The target is a MIP18 family-like domain-containing protein from the TACK group.

Target sequence: MSELEKKVRSEVEKLIDPETGLTFGQMKLITEVEEQEPGVVKIDFVPTSPFCPIAFKFAMDIKKAATNVKGIKRAMVYCHGHTMEEAINKMVNK

Starting antibody Fv, with heavy (HC) and light (LC) chains each numbered sequentially: VH: QVQLVQSGAEVKKPGASVKVSCKAFGYTFTDYPIHWVRQAPGQGLEWVGWIYPDDGITRYAQKFQGRVTMTRDTSISTAYMELSRLRSDDTAVYYCARYNMYLGGAFDSWGQGTMVTVSS VL: DIQMTQSPSSVSASVGDRVTIACQASQYVGSFVNWYQQRPGKAPQLLIYAASNLYSGVPSRFSGSGSGTDFTLTINSLQPEDFATYYCQQINDEPLTFGGGTKLEIK

Here is the predicted structure of the unmutated complex.
């Protein structure tokens, strides 16, 4: 895992689920952080429910946190295991 | 401004099918799921299912599985709901609604409704 | 399936009154409840999303509260245009389900 991947993972895992009060790290929502090329990262996550109504908010919060890490040029975020994942992934990565 | 415009009222006999259209205006049609909800006369609202227009993925309430088909034509920004093997208790106003994920999931725009009457 | 039980089923009130409508979910739904207004012969319109957030353009006399299983819609100073039927909706699980509605009539 690159130093950038470690830093991005650390920052996104600090995010809080407002319904549970737990961090994304405590809930193990973040499944992968991968640097695709220098400064470009892909982040994969799985919400706790396939129907989670705030999964899009999670995706947007992850993108914002990752993009704010020094050295990031672009962050791409992918939701998995959600009934609306195609819509979520299209909208968050515009 | 966001607007959904539905096709006109339909009268059908039991056993027939009906196809209702929902044309979208004022936003990017392929970005938002379209849900369908029905309301029997004098009754409340019942969710039927949704379609994501970009790829055509659908989910249906279990009670409609096997009888409902949702489709779309992205070239004319139009969603469709077809209900087959109609029976009298399918008589209702059928609404399309836009599902807004930015609100955490809410129907922020509704079509005007399409009355479907099933009578023997 | 999650049932949404709405009370009262109808209420008569005067202009200027405060009206409170309750909605109870059969299972935990977090904050994932919306409220809609339906005027006679018209489609529903969004009032409140995520239990307590006013939708754009909705008058501030409307407010929503609650979490978990118990939710409330309040109209603080009833206006003539507010007579309609009001529905709560949970979106925590599929199928999405609505309350039975509350018909608000003005005396």
């Amino acid at each position: 895992m690159s130093e950038l991947e470690k830093k991005v993972r650390s920052e996104v895992e600090k995010l809080i689920d407002p319904e549970t009060g737990l961090t994304f790290g405590q809930m193990k929502l973040i499944t992968e952080v991968e640097e695709q090329e220098p400064g470009v990262v892909k982040i994969d996550f799985v919400p706790t429910s396939p129907f989670c109504p705030i999964a899009f908010k999670f995706a947007m919060d992850i993108k914002k946190a990752a993009t704010n890490v020094k050295g990031i040029k672009r962050a791409m975020v992918y939701c998995h295991g959600h009934t609306m994942e195609e819509a979520i992934n299209k909208m968050v990565n515009k | 401004q966001v607007q959904l415009v539905q096709s006109g009222a339909e009268v059908k006999k039991p056993g027939a099918s009906v196809k209702v259209s929902c044309k979208a205006f004022g936003y990017t049609f392929t970005d938002y799921p379209i849900h369908w909800v029905r309301q029997a006369p004098g009754q409340g609202l019942e969710w039927v299912g949704w379609i994501y227009p970009d790829d055509g993925i659908t989910r249906y309430a279990q009670k409609f599985q096997g009888r409902v088909t949702m489709t779309r034509d992205t070239s004319i920004s139009t969603a469709y709901m077809e209900l087959s093997r109609l029976r009298s208790d399918d008589t209702a106003v059928y609404y399309c609604a836009r599902y807004n994920m930015y609100l955490g999931g809410a129907f922020d725009s509704w079509g005007q409704g399409t009355m479907v009457t099933v009578s023997s | 399936d999650i049932q949404m039980t709405q009370s009262p089923s109808s209420v008569s009130a005067s202009v200027g009154d405060r009206v409170t409508i309750a909605c109870q979910a059969s299972q935990y739904v977090g904050s994932f409840v919306n409220w809609y207004q339906q005027r006679p012969g018209k489609a529903p319109q969004l009032l409140i999303y995520a239990a307590s957030n006013l939708y754009s353009g909705v008058p501030s006399r409307f407010s929503g509260s609650g979490s978990g299983t118990d939710f409330t819609l309040t109209i603080n100073s009833l206006q003539p245009e507010d007579f309609a039927t009001y529905y709560c909706q949970q979106i925590n699980d599929e199928p999405l389900t609505f309350g039975g509605g509350t018909k608000l009539e003005i005396k």

Every structure and binding outcome here is a computational prediction, not an experimental measurement.

What does HC R59N do to the starting design, our first template?

Prediction: Computed binding goes down sharply. HC Arg59 rests against target Thr83, and the shorter asparagine may not reach it. The candidate has no reliable pose to confirm this.

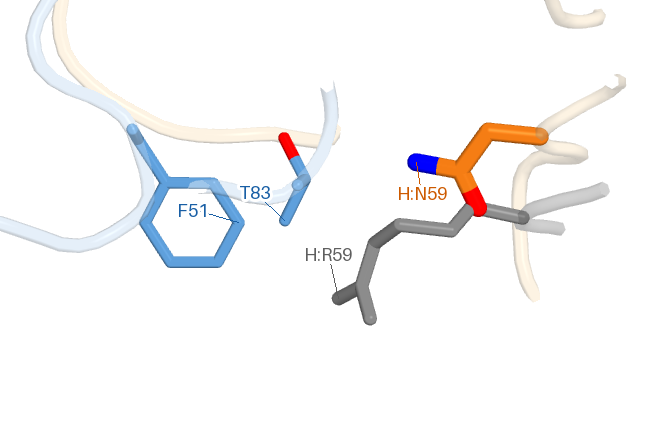
HC R59N near target Phe51 and Thr83, with the old side chain gray, the new one orange and target residues blue. In every panel, a dashed line is a polar contact in that particular model; the text follows the consensus of the predictions, so the two can differ.

Can HC M101R put a charge in the third heavy-chain loop?

Prediction: Predicted affinity is far lower. HC Met101 nestles among target Phe56, Ala87, Ile88 and Met91. The mutant cannot be placed with confidence, but burying a charge in this greasy patch is probably costly.

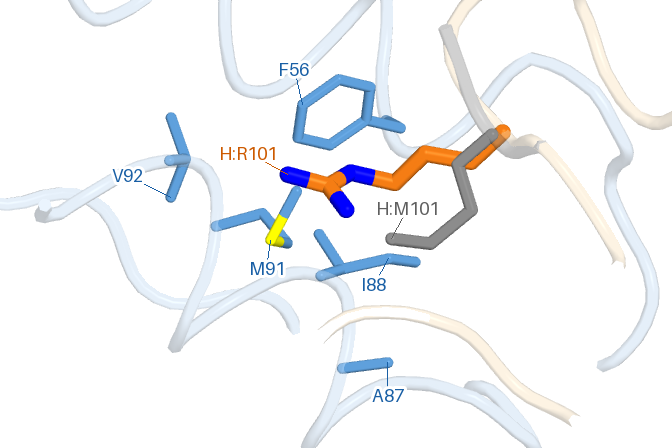
HC M101R laid onto the template's pose, among target Phe56, Ala87, Ile88 and Met91.

How do HC T30D, LC S31H and LC E94G fare together?

Prediction: Predicted binding is greatly reduced. In the template, HC Thr30 hydrogen-bonds to target Lys90, LC Ser31 bonds to target Glu19, and LC Glu94 lies against target Phe51. With no dependable new pose, the loss cannot be traced to any one mutation.

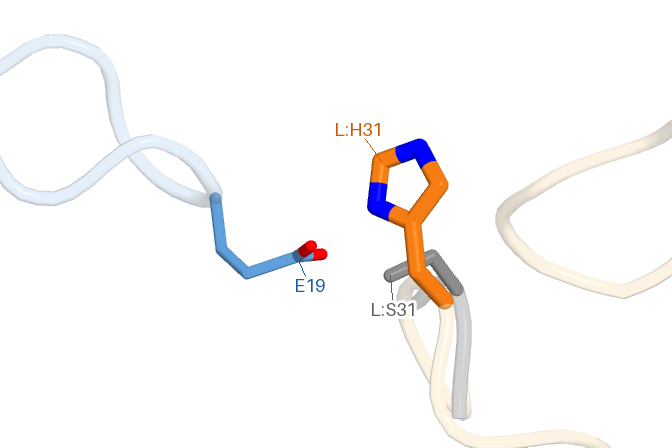
LC S31H overlaid on the template's pose beside target Glu19.

What about HC T30A and R59L with LC D93N?

Prediction: Predicted affinity falls steeply. Alanine lacks the hydroxyl that HC Thr30 offers target Lys90, and leucine replaces the arginine beside target Thr83. LC Asp93 only grazes target Phe51. The new binding geometry is uncertain, leaving the cause open.

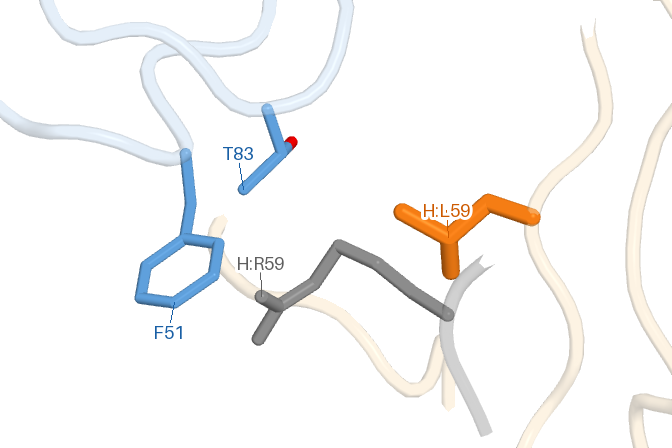
HC R59L beside target Phe51 and Thr83.

What happens with LC S31F alone?

Prediction: Computed binding drops a long way. LC Ser31 hydrogen-bonds to target Glu19. No trustworthy pose emerges with phenylalanine, though a bulky, nonpolar ring seems a poor neighbour for that carboxylate.

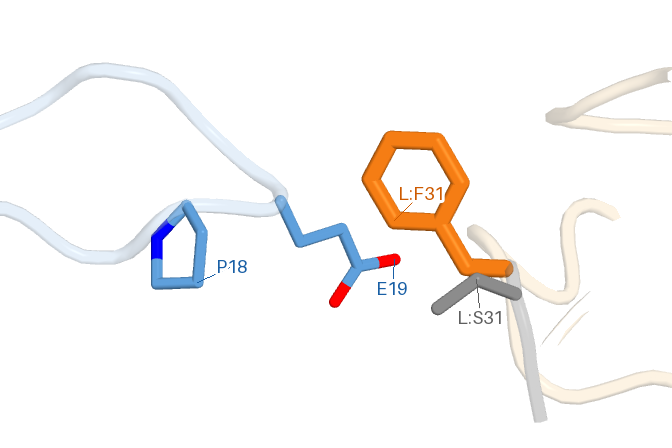
LC S31F next to target Pro18 and Glu19.

Does removing a charge with HC D55S matter?

Prediction: Predicted binding is improved. HC Asp55 presses against target Glu86, putting two negative charges close together. Serine hydrogen-bonds to that glutamate instead, apparently trading repulsion for attraction. This candidate becomes the template.

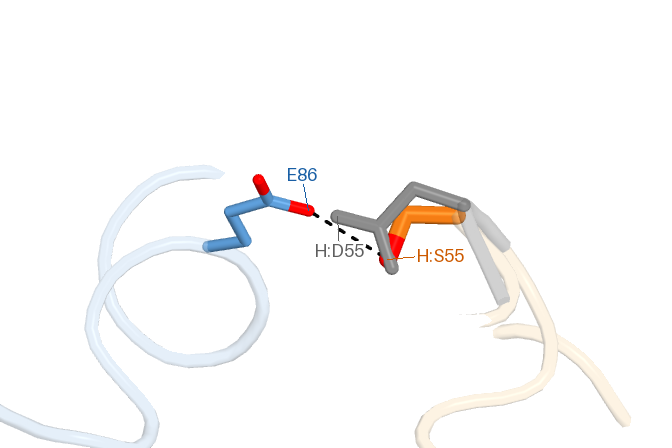
HC D55S beside target Glu86.

Where do HC Y102I, LC S31N and LC F32L take this template?

Prediction: Predicted affinity is much lower. HC Ile102 keeps the tyrosine's contacts with target Phe56 and Met91. However, LC Asn31 does not hold target Glu19 as serine does, and LC Leu32 keeps target Pro53 while giving up Glu19 and Ile54. LC Ile91 also leaves target Pro53. A loosened light chain may explain the drop.

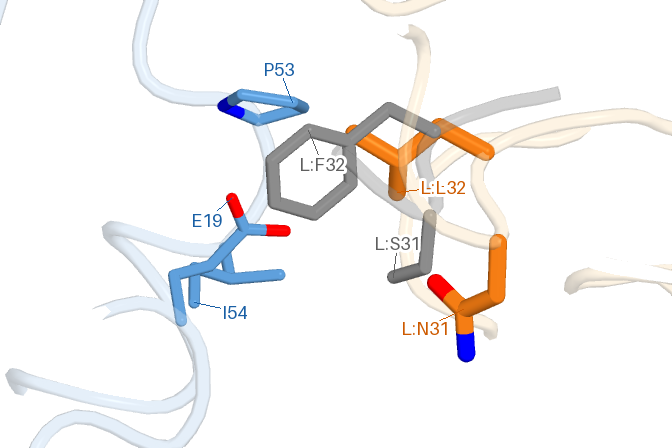
LC F32L and S31N with target Glu19, Pro53 and Ile54.

What comes of combining HC P33F, I57N, Y102M and G104Y?

Prediction: Predicted binding is essentially unchanged. HC Phe33 reaches target Ala87 as well as Met84, HC Asn57 hydrogen-bonds to target Glu86, and HC Tyr104 meets target Ile54 and Lys57. Meanwhile, HC Met102 loses the tyrosine's contact with target Met91, and HC Trp50 leaves target Thr83 and Met84. Gains and losses may cancel, and the template stays.

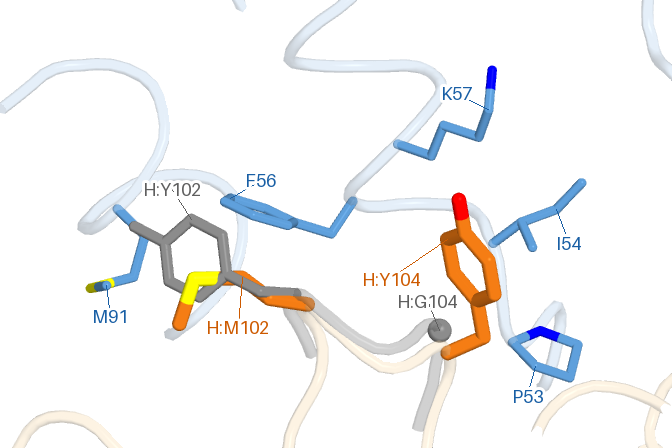
HC Y102M and G104Y among target Ile54, Phe56, Lys57 and Met91.

How does the template respond to HC Y52F, I57K and Y102W?

Prediction: Computed binding goes up. HC Phe52 covers target Glu86 and Ala87 just as tyrosine does. Where isoleucine only brushes target Glu86, HC Lys57 lies against it and hydrogen-bonds to the backbone of target Thr83. The larger ring of HC Trp102 adds target Met60 to Phe56 and Met91, and HC Thr30 gains a backbone hydrogen bond to target Lys90. Both wider hydrophobic cover and the new polar contacts could contribute. All three mutations carry forward.

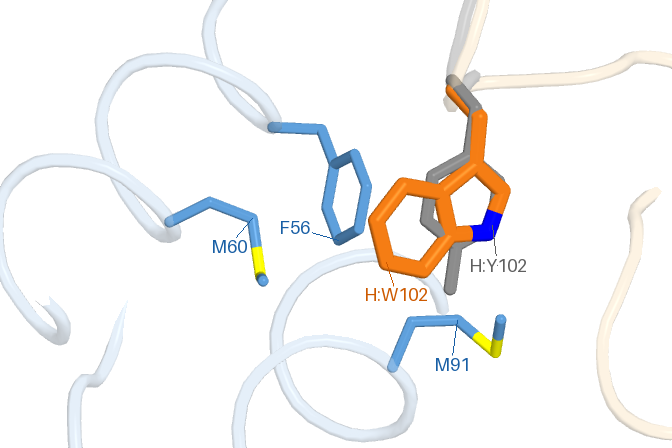
HC Y102W against target Phe56, Met60 and Met91.

What follows from HC M101L and G104L plus LC I91V and D93N?

Prediction: Predicted affinity rises. HC Leu101 keeps target Phe56, Ala87 and Ile88 but not Met91, which now meets HC Tyr32 instead of HC Asp31. The other new side chains only skim the target. LC Tyr28 gains a hydrogen bond to target Glu19 as LC Ser31 loses one, LC Phe32 picks up target Cys52, and HC Lys57 leaves target Glu86. These exchanges do not clearly explain the gain. All four mutations enter the template.

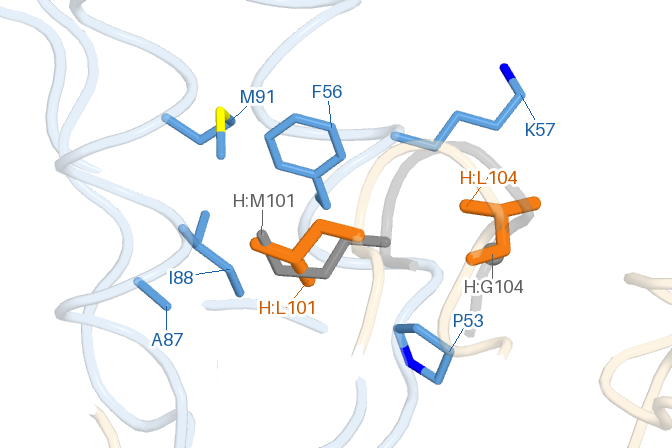
HC M101L and G104L near target Pro53, Phe56, Lys57, Ala87, Ile88 and Met91.

How about HC D31E, R59Q and Y99P?

Prediction: Predicted binding is strongly reduced. HC Asp31 forms salt bridges with target Lys90 and Lys94, whereas glutamate touches both but bridges only to Lys94. HC Thr30 also loses its hydrogen bonds to target Lys90. HC Gln59 scarcely reaches target Thr83, and HC Pro99 gives up the tyrosine's contact with target Met84. Any of these losses could matter, as could proline's constraint on the loop.

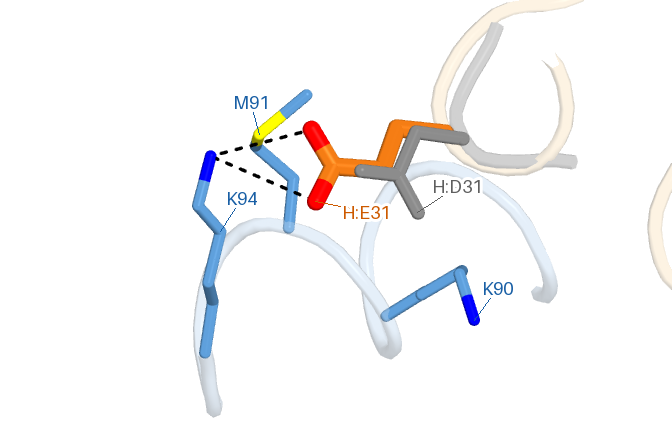
HC D31E with target Lys90, Met91 and Lys94.

What if HC F52Y, HC W102Y and LC V91I restore three starting residues?

Prediction: Computed binding holds about level. HC Tyr52 keeps the same partners, HC Tyr102 loses target Met60, and LC Ile91 settles back onto target Pro53. Barring effects that cancel, none of the replaced residues looks essential in this setting. The template is kept.

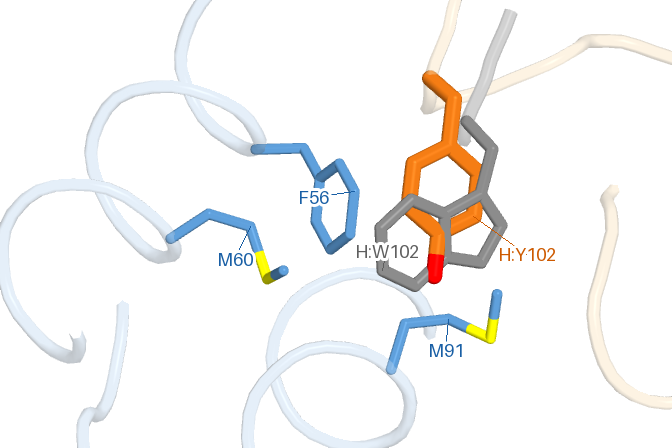
HC W102Y beside target Phe56, Met60 and Met91.

What is the effect of HC W50Q, Y99F, W102V and G105F?

Prediction: There is a large fall in predicted affinity. HC Phe105 gains contacts with target Phe51, Cys52, Pro53 and His82, and HC Phe99 stays on target Met84. But HC Val102 loses target Met60 and Met91, while HC Gln50 and HC Lys57 both let go of target Thr83. LC Tyr28 also loses its bond to target Glu19. The new packing seemingly cannot make up for these losses.

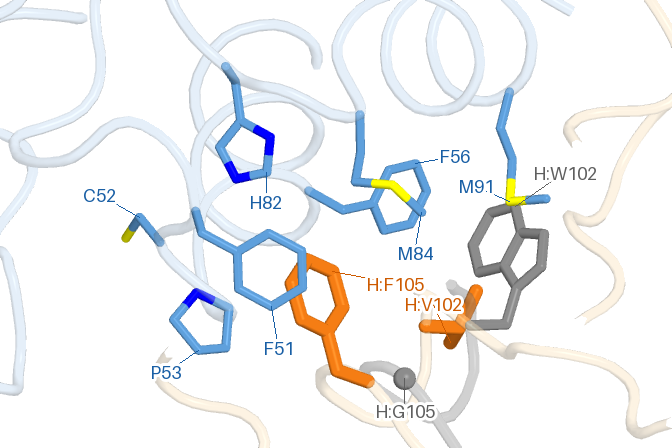
HC G105F and W102V among target Phe51, Cys52, Pro53, Phe56, His82 and Met91.

Do HC F52H, HC K57H and LC F32Y change the picture?

Prediction: Computed binding goes far down. HC His52 hydrogen-bonds to the backbone of target Thr83 instead of covering Glu86 and Ala87, and HC His57 finds no lasting partner. LC Tyr32 adds a hydrogen bond to target Glu19. The antibody also shifts, losing the bonds from HC Thr30 to target Lys90 and from HC Asp31 to target Lys94, which may outweigh the additions.

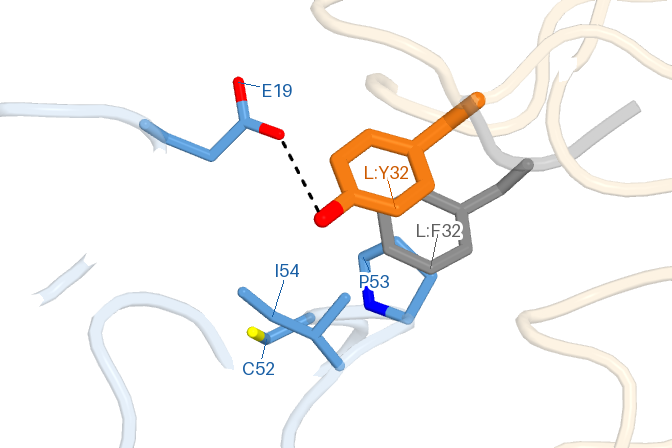
LC F32Y with target Glu19, Cys52, Pro53 and Ile54.

How does a candidate with HC F52Q, D54S and L104V compare?

Prediction: Its predicted affinity is far below the template's. HC Gln52 swaps ring packing for hydrogen bonds to the target backbone at Thr83 and Ala87, and HC Ser54 forfeits the salt bridge to target Lys90. HC Val104 sits against target Pro53, while HC Lys57 and HC Arg59 leave target Thr83. The missing ring and charge are plausible causes, though neither is tested alone.

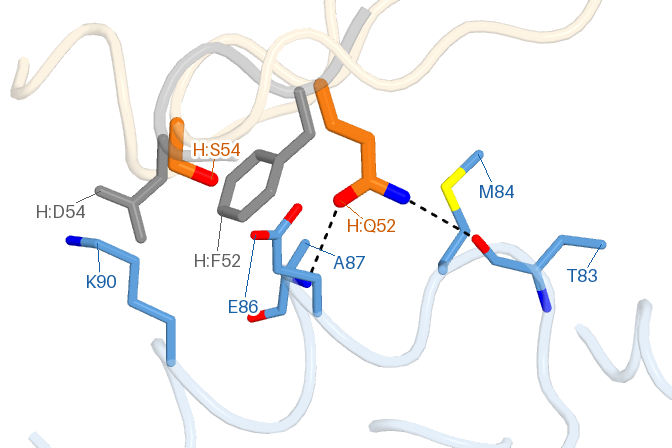
HC F52Q and D54S near target Thr83, Glu86, Ala87 and Lys90.

The best design overall is the tenth candidate, with predicted binding far above the start. It carries HC Y52F, D55S, I57K, M101L, Y102W and G104L, plus LC I91V and D93N.

Final sequence: VH: QVQLVQSGAEVKKPGASVKVSCKAFGYTFTDYPIHWVRQAPGQGLEWVGWIFPDSGKTRYAQKFQGRVTMTRDTSISTAYMELSRLRSDDTAVYYCARYNLWLLGAFDSWGQGTMVTVSS VL: DIQMTQSPSSVSASVGDRVTIACQASQYVGSFVNWYQQRPGKAPQLLIYAASNLYSGVPSRFSGSGSGTDFTLTINSLQPEDFATYYCQQVNNEPLTFGGGTKLEIK

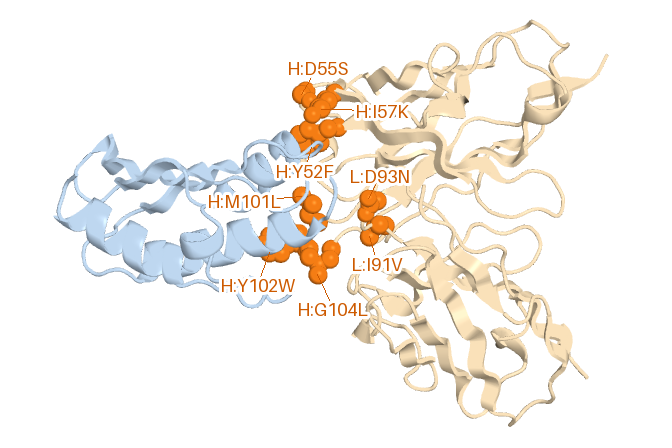
The final complex, with the target pale blue, the binder pale orange and side chains that differ from the start as orange spheres.

For this target, the predictions favor a hydrophobic centre with well-matched polar residues around it. The target patch of Phe56, Ala87, Ile88 and Met91 suits leucine or methionine at HC 101 and a large aromatic, tryptophan or tyrosine, at HC 102. HC Trp50, Arg59 and Tyr99 cover target Thr83 and Met84, while phenylalanine or tyrosine at HC 52 covers target Glu86 and Ala87. LC Phe32 lies over target Cys52, Pro53 and Ile54.

Around that centre, they favor HC Thr30, Asp31 and Asp54 facing target Lys90 and Lys94, and a light-chain hydrogen-bond donor for target Glu19. Beside target Glu86, a neutral serine in place of aspartate at HC 55 is the only gain traced to a single mutation. Lysine at HC 57 also appears to suit this acidic edge.

The clearest things to avoid are arginine at HC 101, asparagine at HC 59 and phenylalanine at LC 31, each of which sharply lowers predicted affinity alone. The combined mutations suggest, less firmly, that established ring contacts and salt bridges are seldom worth trading for new contacts elsewhere.